Interviewer: One lysine stands out at this site, on a target loop beside a proline and a phenylalanine. The target is the small subunit of 3-isopropylmalate dehydratase from Alteromonadaceae, and the binder is an antibody Fv.

The target sequence is: MINNTNPFLFTSRVYPLDQANVDTDQIIPKQFMAGISKKGLGSNLFFNWRYHNGDYDSPNVDFVINDKARQGSHILIARENFGCGSSREHAQWSLTDFGIRCIIATTFADIFYQNCIYNQILPITLDEDKVQELFELSRSPKFELTINLIECCIAAHGSSFYSNFNIDPANRHILLNNLDSISLTEAFENDILHFEMSNFK

The starting design is: VH: EVQLQQFGAELVKPGASVKISCKASGYTIFIKSIDWVKQSHGKSLEWIGDINLDNGYAVYNQKFKGKATLTVDKSSSTAYMELRSLTSEDTAIYYCARDLVFDADHWGQGTSVTVSS VL: DIVMTQSPSSLSVSAGEKVTMSCKSSQSLSAGKKGYNFLAWYQQKPGQPPKLLISGGSTRQSGVPDRFTGSGSGTDFTLTISSVQAEDLAVYYCQNDLSAPFTFGAGTKLELK

Folding the sequences together gives this model.
């Protein structure tokens, strides 16, 4: 089945989170893991970094997720060992609900990586020099990346960044085939929000 | 092929407001933001701000906060800019452009706003 | 705000001549070891919207003739036209695309003499 309209062929601005060892408690604090629903977890993504003193009315304007110029970005960039700590899928659920579809890092915690695959988040491992280049380019909030899971490559619009990436064929197949027919057509025409929330359960 | 459609002219009185539009057509799923640029006669270009077409979030040049308001109608792929409390200094051509710099391969034809007493 | 200063304000040249125009920024527009430059060049002909010529300081856009060359780094950038044609008569603007506000220079007007 060949369908070039899957959600992993897209262009987006980025959230450069210049941190190593971002653990799952940083991604989503444990107090939100007793939740009844996956819906609404996105407002709690990075809660302790995102809000001063746990107060939703006191956003930390220096935290990259709160950067208005980058709002609506689907790509997160981080340093090594992203997603260390707990194996609970609430981290992926909060990322998905917030709108993240792709995470680029130098390394990932193994269980976190696999949970991304099962939750339709593309985890891309790049060499340290390539990740550093992305942090430098993304100093401009208008910097964009095109993700292409079919060709396993990343390219920057209007600049000279290009990189291939490796992904296990079984994991690539899981990501590409979860949306390989009617769902991809619907995603392009009507129910993007329903698709993002309803189809990842 | 992406196109940005603007209407050509607005004649308005001082103190009034005007709302100008920029309709995107073509491969609109790949249009992420619209930038707005002012060009006064005999002067350079000024970046006003941009707006994300998917979620309506706008970023403004501080100089234009309070003067310009950017909005979007996602169902029609149309971005809007409202200019309020108009003065003669607001007389200019106002361009929309797709993602200036990294993807600024398309500009609208511009809307001429003339403020005349 | 990053201030963009263009010089000269105008140039008058004969067809076939080489021209060079300058754009200077108040802050470095260069990033990293690879030297990506957050600087764009635009051409604006009378009665038309601007047209992007050069992105990244030196990357020519599709359809832009080879005679247009962007160069420079840091705070000093140059647009060169190796052999001016009649259709090149325009105002040329540089723009900061590193940080908002994404400011433009005042322009260099190219005239045929």
């Amino acid at each position: 089945m060949i369908n070039n309209t899957n959600p992993f062929l897209f262009t987006s601005r980025v959230y450069p989170l210049d941190q190593a060892n971002v653990d799952t408690d940083q991604i989503i604090p444990k107090q939100f893991m007793a939740g009844i629903s996956k819906k609404g977890l996105g407002s709690n993504l990075f809660f302790n970094w995102r809000y001063h003193n746990g107060d939703y009315d006191s956003p930390n304007v220096d935290f990259v997720i709160n950067d208005k110029a980058r709002q609506g970005s689907h790509i997160l960039i981080a340093r090594e060992n992203f997603g260390c700590g707990s194996s609970r899928e609430h981290a992926q659920w909060s990322l998905t609900d917030f709108g993240i579809r792709c995470i680029i890092a130098t390394t990932f915690a193994d269980i976190f990586y696999q949970n991304c695959i099962y939750n339709q988040i593309l985890p891309i491992t790049l060499d340290e020099d390539k990740v550093q280049e992305l942090f430098e380019l993304s100093r401009s909030p208008k910097f964009e990346l095109t993700i292409n899971l079919i060709e396993c490559c990343i390219a920057a619009h209007g600049s000279s960044f290009y990189s291939n990436f490796n992904i296990d064929p079984a994991n690539r197949h899981i990501l590409l085939n979860n949306l390989d027919s009617i769902s991809l057509t619907e995603a392009f025409e009507n129910d993007i929000l329903h698709f993002e929330m309803s189809n990842f359960k | 092929e992406v196109q940005l459609q603007q209407f050509g002219a607005e004649l308005v009185k001082p103190g009034a407001s005007v709302k100008i539009s920029c309709k995107a057509s073509g491969y609109t799923i790949f249009i992420k933001s619209i930038d707005w640029v002012k060009q006064s006669h005999g002067k350079s270009l000024e970046w006003i701000g941009d707006i994300n077409l998917d979620n309506g979030y706008a970023v403004y040049n501080q100089k234009f906060k309070g003067k310009a308001t950017l909005t979007v109608d996602k169902s029609s792929s149309t971005a809007y800019m409202e200019l309020r409390s108009l003065t003669s200094e607001d007389t200019a051509i106002y361009y929309c452009a797709r993602d200036l710099v990294f993807d600024a391969d398309h500009w609208g034809q511009g809307t001429s706003v003339t403020v005349s007493s | 705000d990053i201030v963009m200063t263009q010089s000269p304000s105008s140039l008058s040249v004969s067809a076939g001549e080489k021209v060079t125009m300058s754009c200077k920024s108040s802050q470095s527009l260069s990033a990293g070891k690879k030297g990506y430059n957050f600087l764009a060049w635009y051409q604006q002909k009378p009665g038309q919207p601007p047209k992007l010529l050069i992105s990244g300081g030196s990357t020519r856009q599709s359809g832009v003739p080879d005679r247009f060359t962007g160069s420079g780094s840091g705070t000093d950038f140059t647009l060169t036209i190796s052999s001016v044609q009649a259709e090149d008569l325009a105002v040329y603007y540089c723009q900061n695309d590193l940080s908002a506000p994404f400011t433009f220079g005042a322009g260099t007007k190219l005239e045929l003499k």

What surrounds that lysine?

Designer: Lys142 forms salt bridges with H:Asp35 and H:Asp50, while H:Phe102 and L:Phe102 pack against it. H: and L: mark the antibody's heavy and light chains, each numbered sequentially, and unprefixed residues belong to the target. Every structure here is a computed model and every outcome a prediction, with nothing measured. Each variant is compared with the reference, the best design so far.

Interviewer: What happens with L: phenylalanine 38 to alanine?

Designer: It is a much poorer predicted binder. In CDR-L1, the ring lies against Leu137 and Ser140, where a target helix runs into the lysine's loop. The variant cannot be placed reliably, but a methyl group probably leaves that surface uncovered.

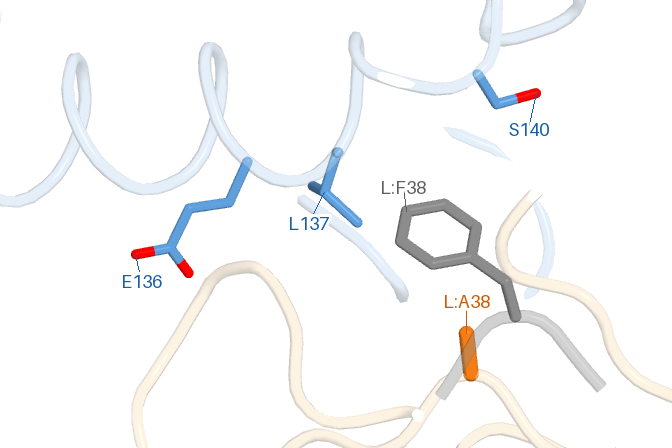
L: phenylalanine 38 to alanine near Glu136, Leu137 and Ser140, with the old side chain gray, the new one orange and target residues blue. In every panel, a dashed line is a polar contact in that particular model; the text counts only contacts that most of the models share.

Interviewer: And H: tyrosine 57 to glutamate?

Designer: That replacement is predicted to be deleterious. Both side chains pack on Gln71 from CDR-H2, so the contact survives. A broad ring may simply suit it better than a flexible, charged chain.

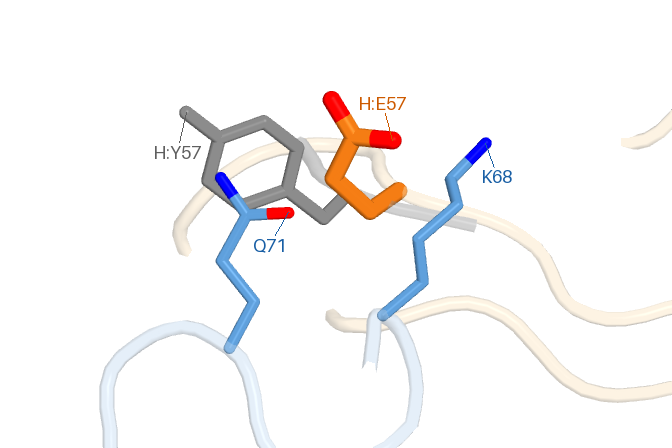
H: tyrosine 57 to glutamate near Lys68 and Gln71.

Interviewer: How about L: phenylalanine 102 to arginine?

Designer: The prediction is strongly deleterious. This CDR-L3 ring packs on Pro141 and Lys142. The variant's pose is uncertain, though a positive charge beside the lysine is a plausible problem.

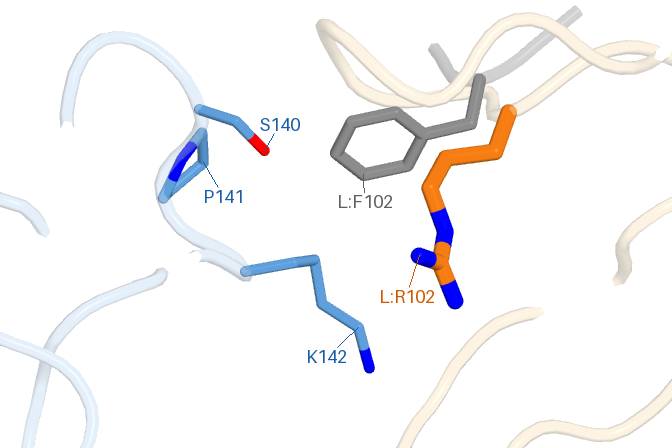
L: phenylalanine 102 to arginine near Ser140, Pro141 and Lys142.

Interviewer: What of H: tyrosine 57 to valine together with L: leucine 98 to phenylalanine?

Designer: The pair makes a poorer predicted binder. It shrinks the side chain on Gln71 and enlarges the one that CDR-L3 rests on Arg139. No dependable pose emerges, and either change could be responsible.

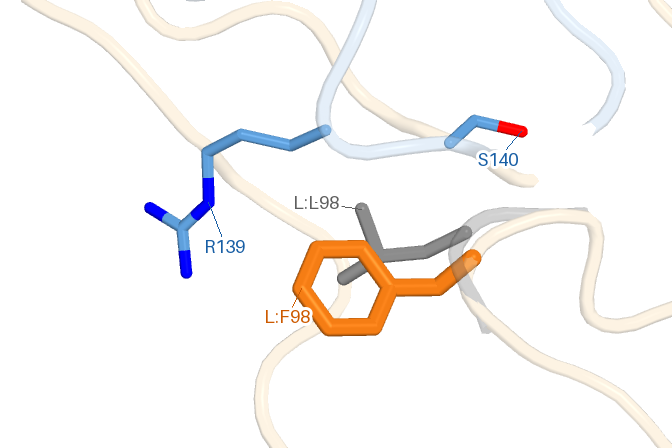
L: leucine 98 to phenylalanine near Arg139 and Ser140.

Interviewer: What does L: tyrosine 36 to aspartate do?

Designer: It is predicted to be highly deleterious. This CDR-L1 tyrosine packs on Leu137. The new arrangement is unclear, but a short, charged side chain is an unlikely partner for a hydrophobic leucine.

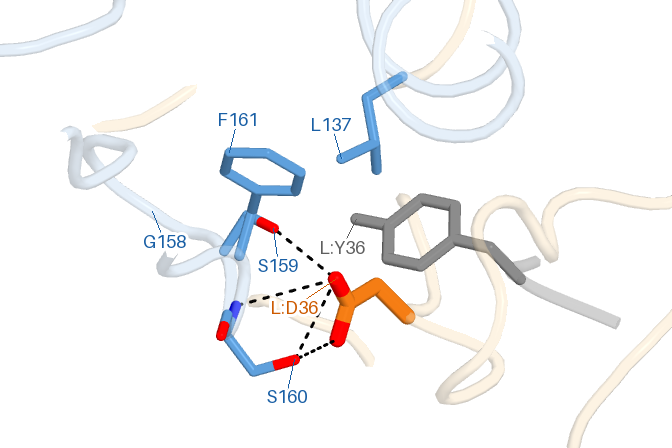
L: tyrosine 36 to aspartate near Leu137, Gly158, Ser160 and Phe161.

Interviewer: Suppose we combine L: alanine 31 to tyrosine with L: leucine 98 to alanine?

Designer: We get a far poorer predicted binder. L:Ala31, in CDR-L1, only grazes Glu136 and Arg139, while L:Leu98 packs on that arginine. Crowding by the tyrosine or loss of the leucine's packing could each matter, and the model is too uncertain to show either.

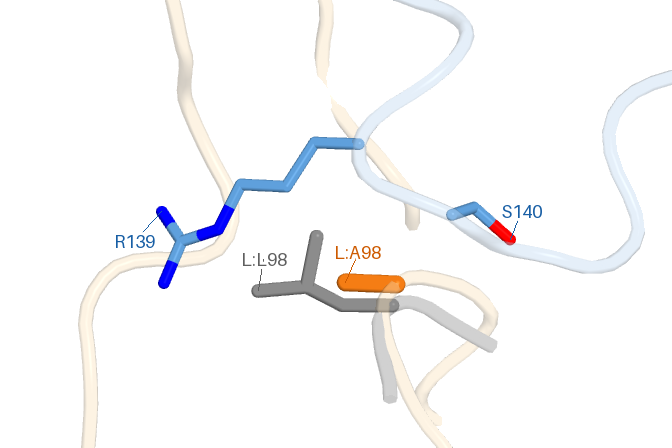
L: leucine 98 to alanine near Arg139 and Ser140.

Interviewer: And H: valine 59 to glutamine with H: aspartate 103 to threonine?

Designer: Together they are predicted to be strongly deleterious. The CDR-H2 valine packs on Ala69, and the CDR-H3 aspartate both packs on and hydrogen-bonds to His157. One becomes polar and the other loses its charge, but the pose is unreliable and their effects cannot be separated.

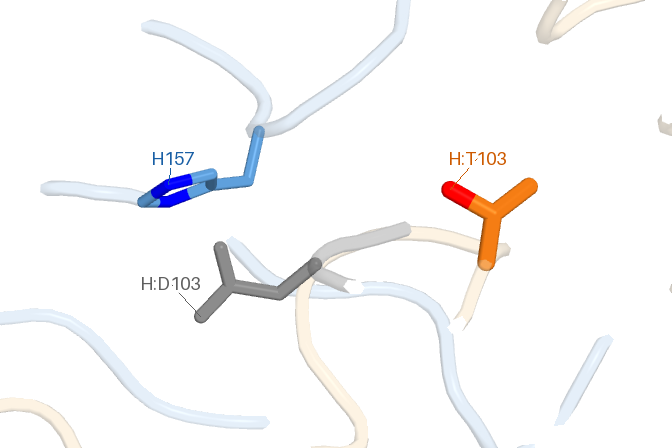
H: aspartate 103 to threonine near His157, with the variant laid onto the earlier design's pose.

Interviewer: How does L: phenylalanine 102 to tryptophan fare?

Designer: It is a much poorer predicted binder, so being aromatic is not enough. With no trustworthy pose, I can only infer that the double ring is too bulky for the space against Pro141 and Lys142. The starting design remains the reference.

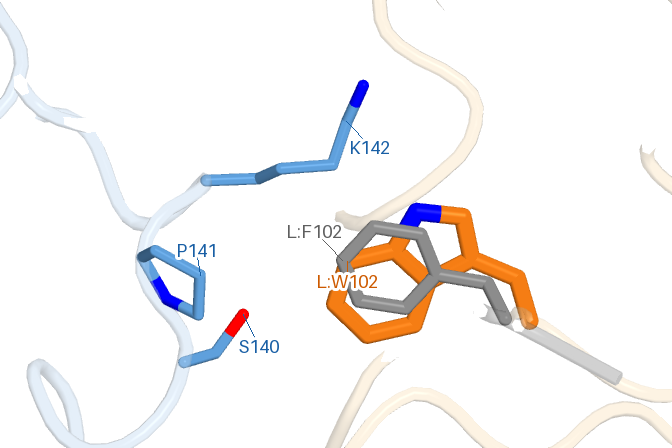
L: phenylalanine 102 to tryptophan near Ser140, Pro141 and Lys142.

Interviewer: What about H: lysine 32 to tyrosine?

Designer: This is predicted to be beneficial, and it becomes the reference. The CDR-H1 lysine packs only on Thr11, whereas the tyrosine also reaches Ser12, Arg13 and Glu144. Wider coverage probably helps, as may removing a positive charge near Arg13. The pose shifts too: H:Phe30 gains packing on Thr146, and Lys142 trades its salt bridge with H:Asp35 for one with L:Asp97.

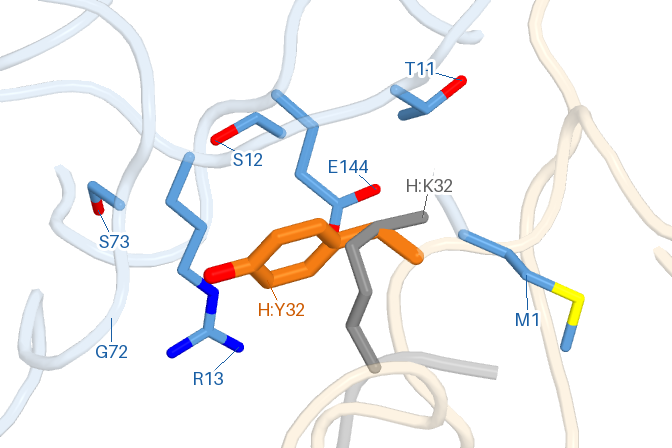
H: lysine 32 to tyrosine near Thr11, Ser12, Arg13 and Glu144.

Interviewer: With that tyrosine in place, what does H: valine 101 to leucine give?

Designer: A poorer predicted binder. The CDR-H3 valine packs on Thr146, Ala155, Ala156 and His157. In a shifted pose, leucine meets Phe143 and Ser160 instead, and H:Leu100 takes up contact with His157. The longer side chain may force the loop to sit less favorably.

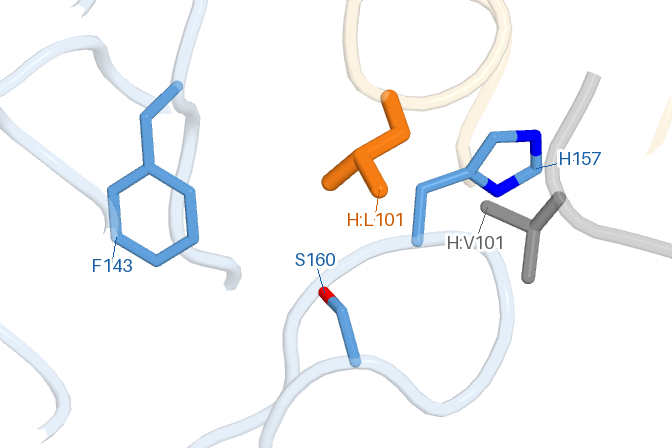
H: valine 101 to leucine near Phe143, His157 and Ser160, with the old binder laid onto the new pose.

Interviewer: And H: aspartate 99 to methionine?

Designer: That variant is a better predicted binder and takes over as the reference. The CDR-H3 aspartate packs on His157, while the methionine hydrogen-bonds to Lys142 through its backbone. Lys142 leaves L:Asp97 for salt bridges with H:Asp35 and H:Asp50, although H:Lys65 comes near the like-charged Lys68.

Since the new bond uses the backbone, the benefit may be indirect. The aspartate lies near Glu144 in the starting design, and removing its charge may let the loop settle.

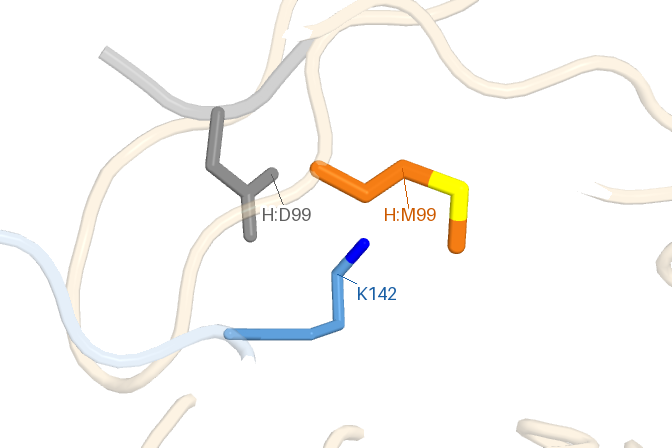
H: aspartate 99 to methionine near Lys142, with the old binder laid onto the new pose.

Interviewer: What comes of L: serine 99 to isoleucine?

Designer: It is predicted to be neutral and is not kept. The CDR-L3 serine just brushes Pro141, and isoleucine finds no lasting contact. Added hydrophobic bulk seems to offer little without a surface to meet.

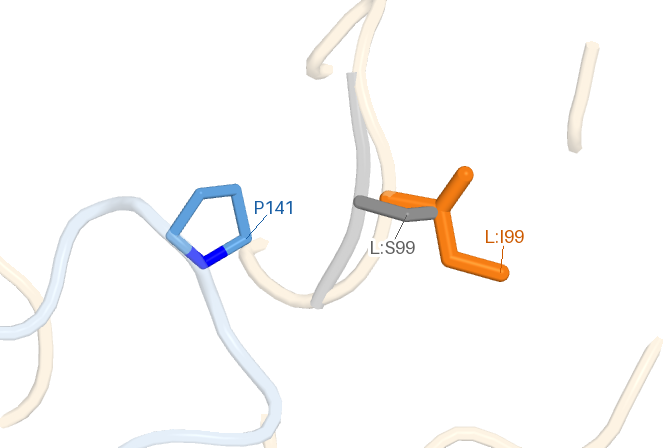
L: serine 99 to isoleucine near Pro141.

Interviewer: How about L: phenylalanine 38 to glycine?

Designer: The predicted effect is strongly deleterious. The ring now packs on Leu137, Arg139 and Ser140, and glycine holds none of them. L:Tyr36 and H:Val101 pick up some of that surface, apparently without compensating. The salt bridge from H:Asp50 to Lys142 and the packing of H:Val59 on Ala69 also disappear.

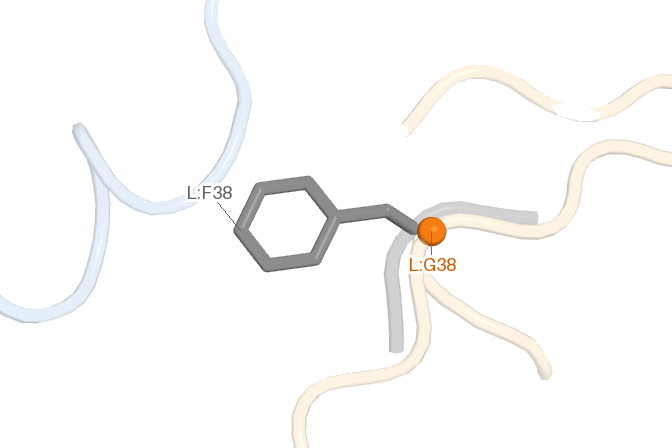
L: phenylalanine 38 to glycine, with the old binder laid onto the new pose and no target residue close enough to draw.

Interviewer: And H: aspartate 103 to glutamine?

Designer: Predicted binding is essentially unchanged, so the reference stays. Aspartate packs on His157 and Gly158 and hydrogen-bonds to the Gly158 backbone. Glutamine packs on Ala156 and His157 and bonds to the His157 backbone instead. With other contacts both gained and lost, this suggests that a polar group can serve here without a charge.

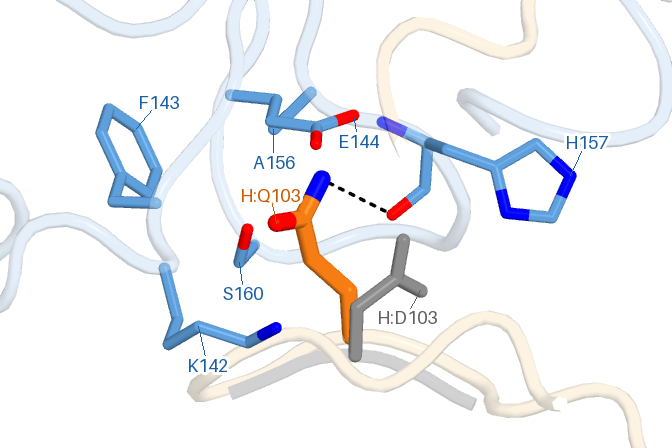
H: aspartate 103 to glutamine near Ala156, His157 and Ser160, with the old binder laid onto the new pose.

Interviewer: What about H: asparagine 52 to leucine alongside L: phenylalanine 102 to methionine?

Designer: The combination is predicted to be neutral and is not carried forward. In CDR-H2, leucine turns a faint contact with Gly72 into packing. Methionine keeps Lys142 but lets go of Pro141. H:Arg98 gains a salt bridge with Glu144, while H:Met99 loses its bond to Lys142. Methionine may fit because it is uncharged and modest in size, though the leucine could be masking a cost.

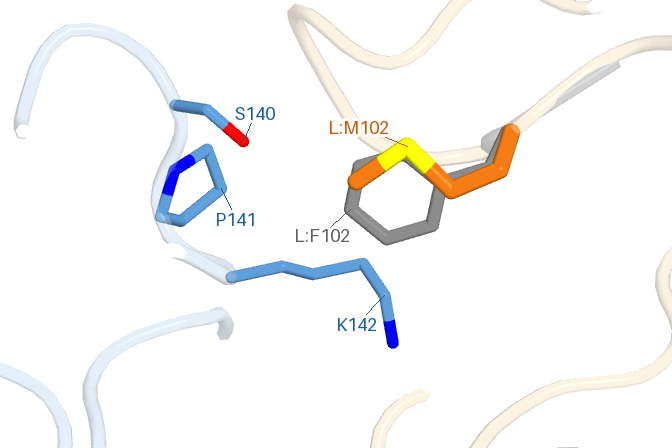
L: phenylalanine 102 to methionine near Ser140, Pro141 and Lys142.

Interviewer: What happens with L: phenylalanine 38 to glutamate?

Designer: It is a far poorer predicted binder. Glutamate keeps Ser140 but loses Leu137 and Arg139, forming no salt bridge with the arginine. Lys142 also loses its bonds to H:Asp50 and H:Met99. Taken with alanine and glycine, this points to a need for a large hydrophobic face.

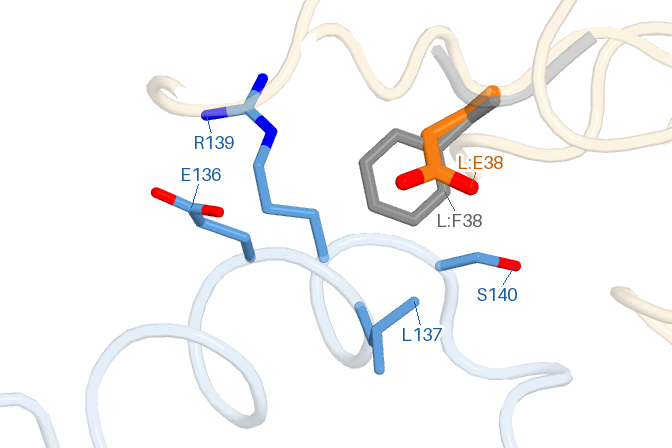
L: phenylalanine 38 to glutamate near Leu137, Arg139 and Ser140, with the old binder laid onto the new pose.

Interviewer: And H: asparagine 55 to glutamine with H: leucine 100 to valine?

Designer: These are predicted to be beneficial together, giving a new reference. The longer glutamine in CDR-H2 packs on Gly72, which asparagine hardly reaches. The smaller valine in CDR-H3 keeps Glu144 and releases His157. H:Arg98 gains a salt bridge with Glu144, H:Val101 packs on Ser140, and H:Lys65 no longer sits close to Lys68, though L:Tyr36 loses a hydrogen bond to Glu133. The overall fit may be closer, but neither replacement can take the credit alone.

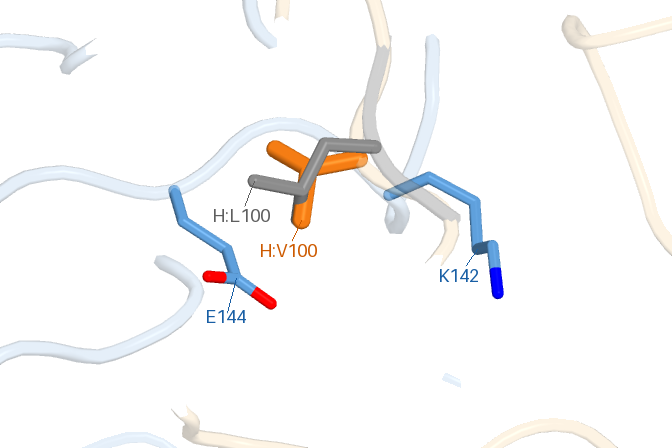
H: leucine 100 to valine near Lys142 and Glu144, with the old binder laid onto the new pose.

Interviewer: Which design is best overall?

Designer: That last variant, which carries H:Tyr32, H:Gln55, H:Met99 and H:Val100 with the original light chain. It is a much better predicted binder than the start, and its interface is modelled with confidence.

Its sequence is: VH: EVQLQQFGAELVKPGASVKISCKASGYTIFIYSIDWVKQSHGKSLEWIGDINLDQGYAVYNQKFKGKATLTVDKSSSTAYMELRSLTSEDTAIYYCARMVVFDADHWGQGTSVTVSS VL: DIVMTQSPSSLSVSAGEKVTMSCKSSQSLSAGKKGYNFLAWYQQKPGQPPKLLISGGSTRQSGVPDRFTGSGSGTDFTLTISSVQAEDLAVYYCQNDLSAPFTFGAGTKLELK

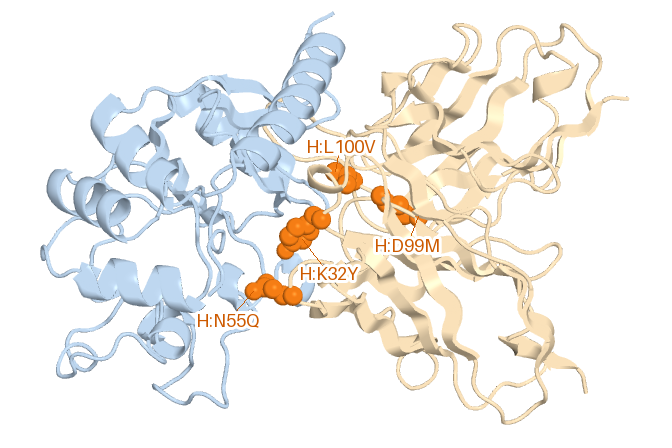
The final complex, with the target pale blue, the binder pale orange and side chains that differ from the start shown as orange spheres.

Interviewer: So what does this target want from a binder?

Designer: The predictions favor hydrophobic cover from Leu137 to Lys142, supplied by L:Tyr36, L:Phe38 and L:Phe102. They also favor a tyrosine at H:32 across Thr11 to Arg13, and another at H:57 against Gln71. In the best model, H:Asp35 and H:Asp50 pair with Lys142, H:Asp50 also with Arg13, and H:Arg98 with Glu144.

In CDR-H3, they favor methionine over aspartate at H:99 and a compact valine at H:101, while H:103 accepts aspartate or glutamine. Glutamine at H:55 and valine at H:100 are supported only as a pair. The changes predicted to be worth avoiding are shrinking the ring at L:38, putting acidic side chains at L:36, L:38 or H:57, lengthening H:101 to leucine, and placing arginine or tryptophan at L:102 beside the target's lysine.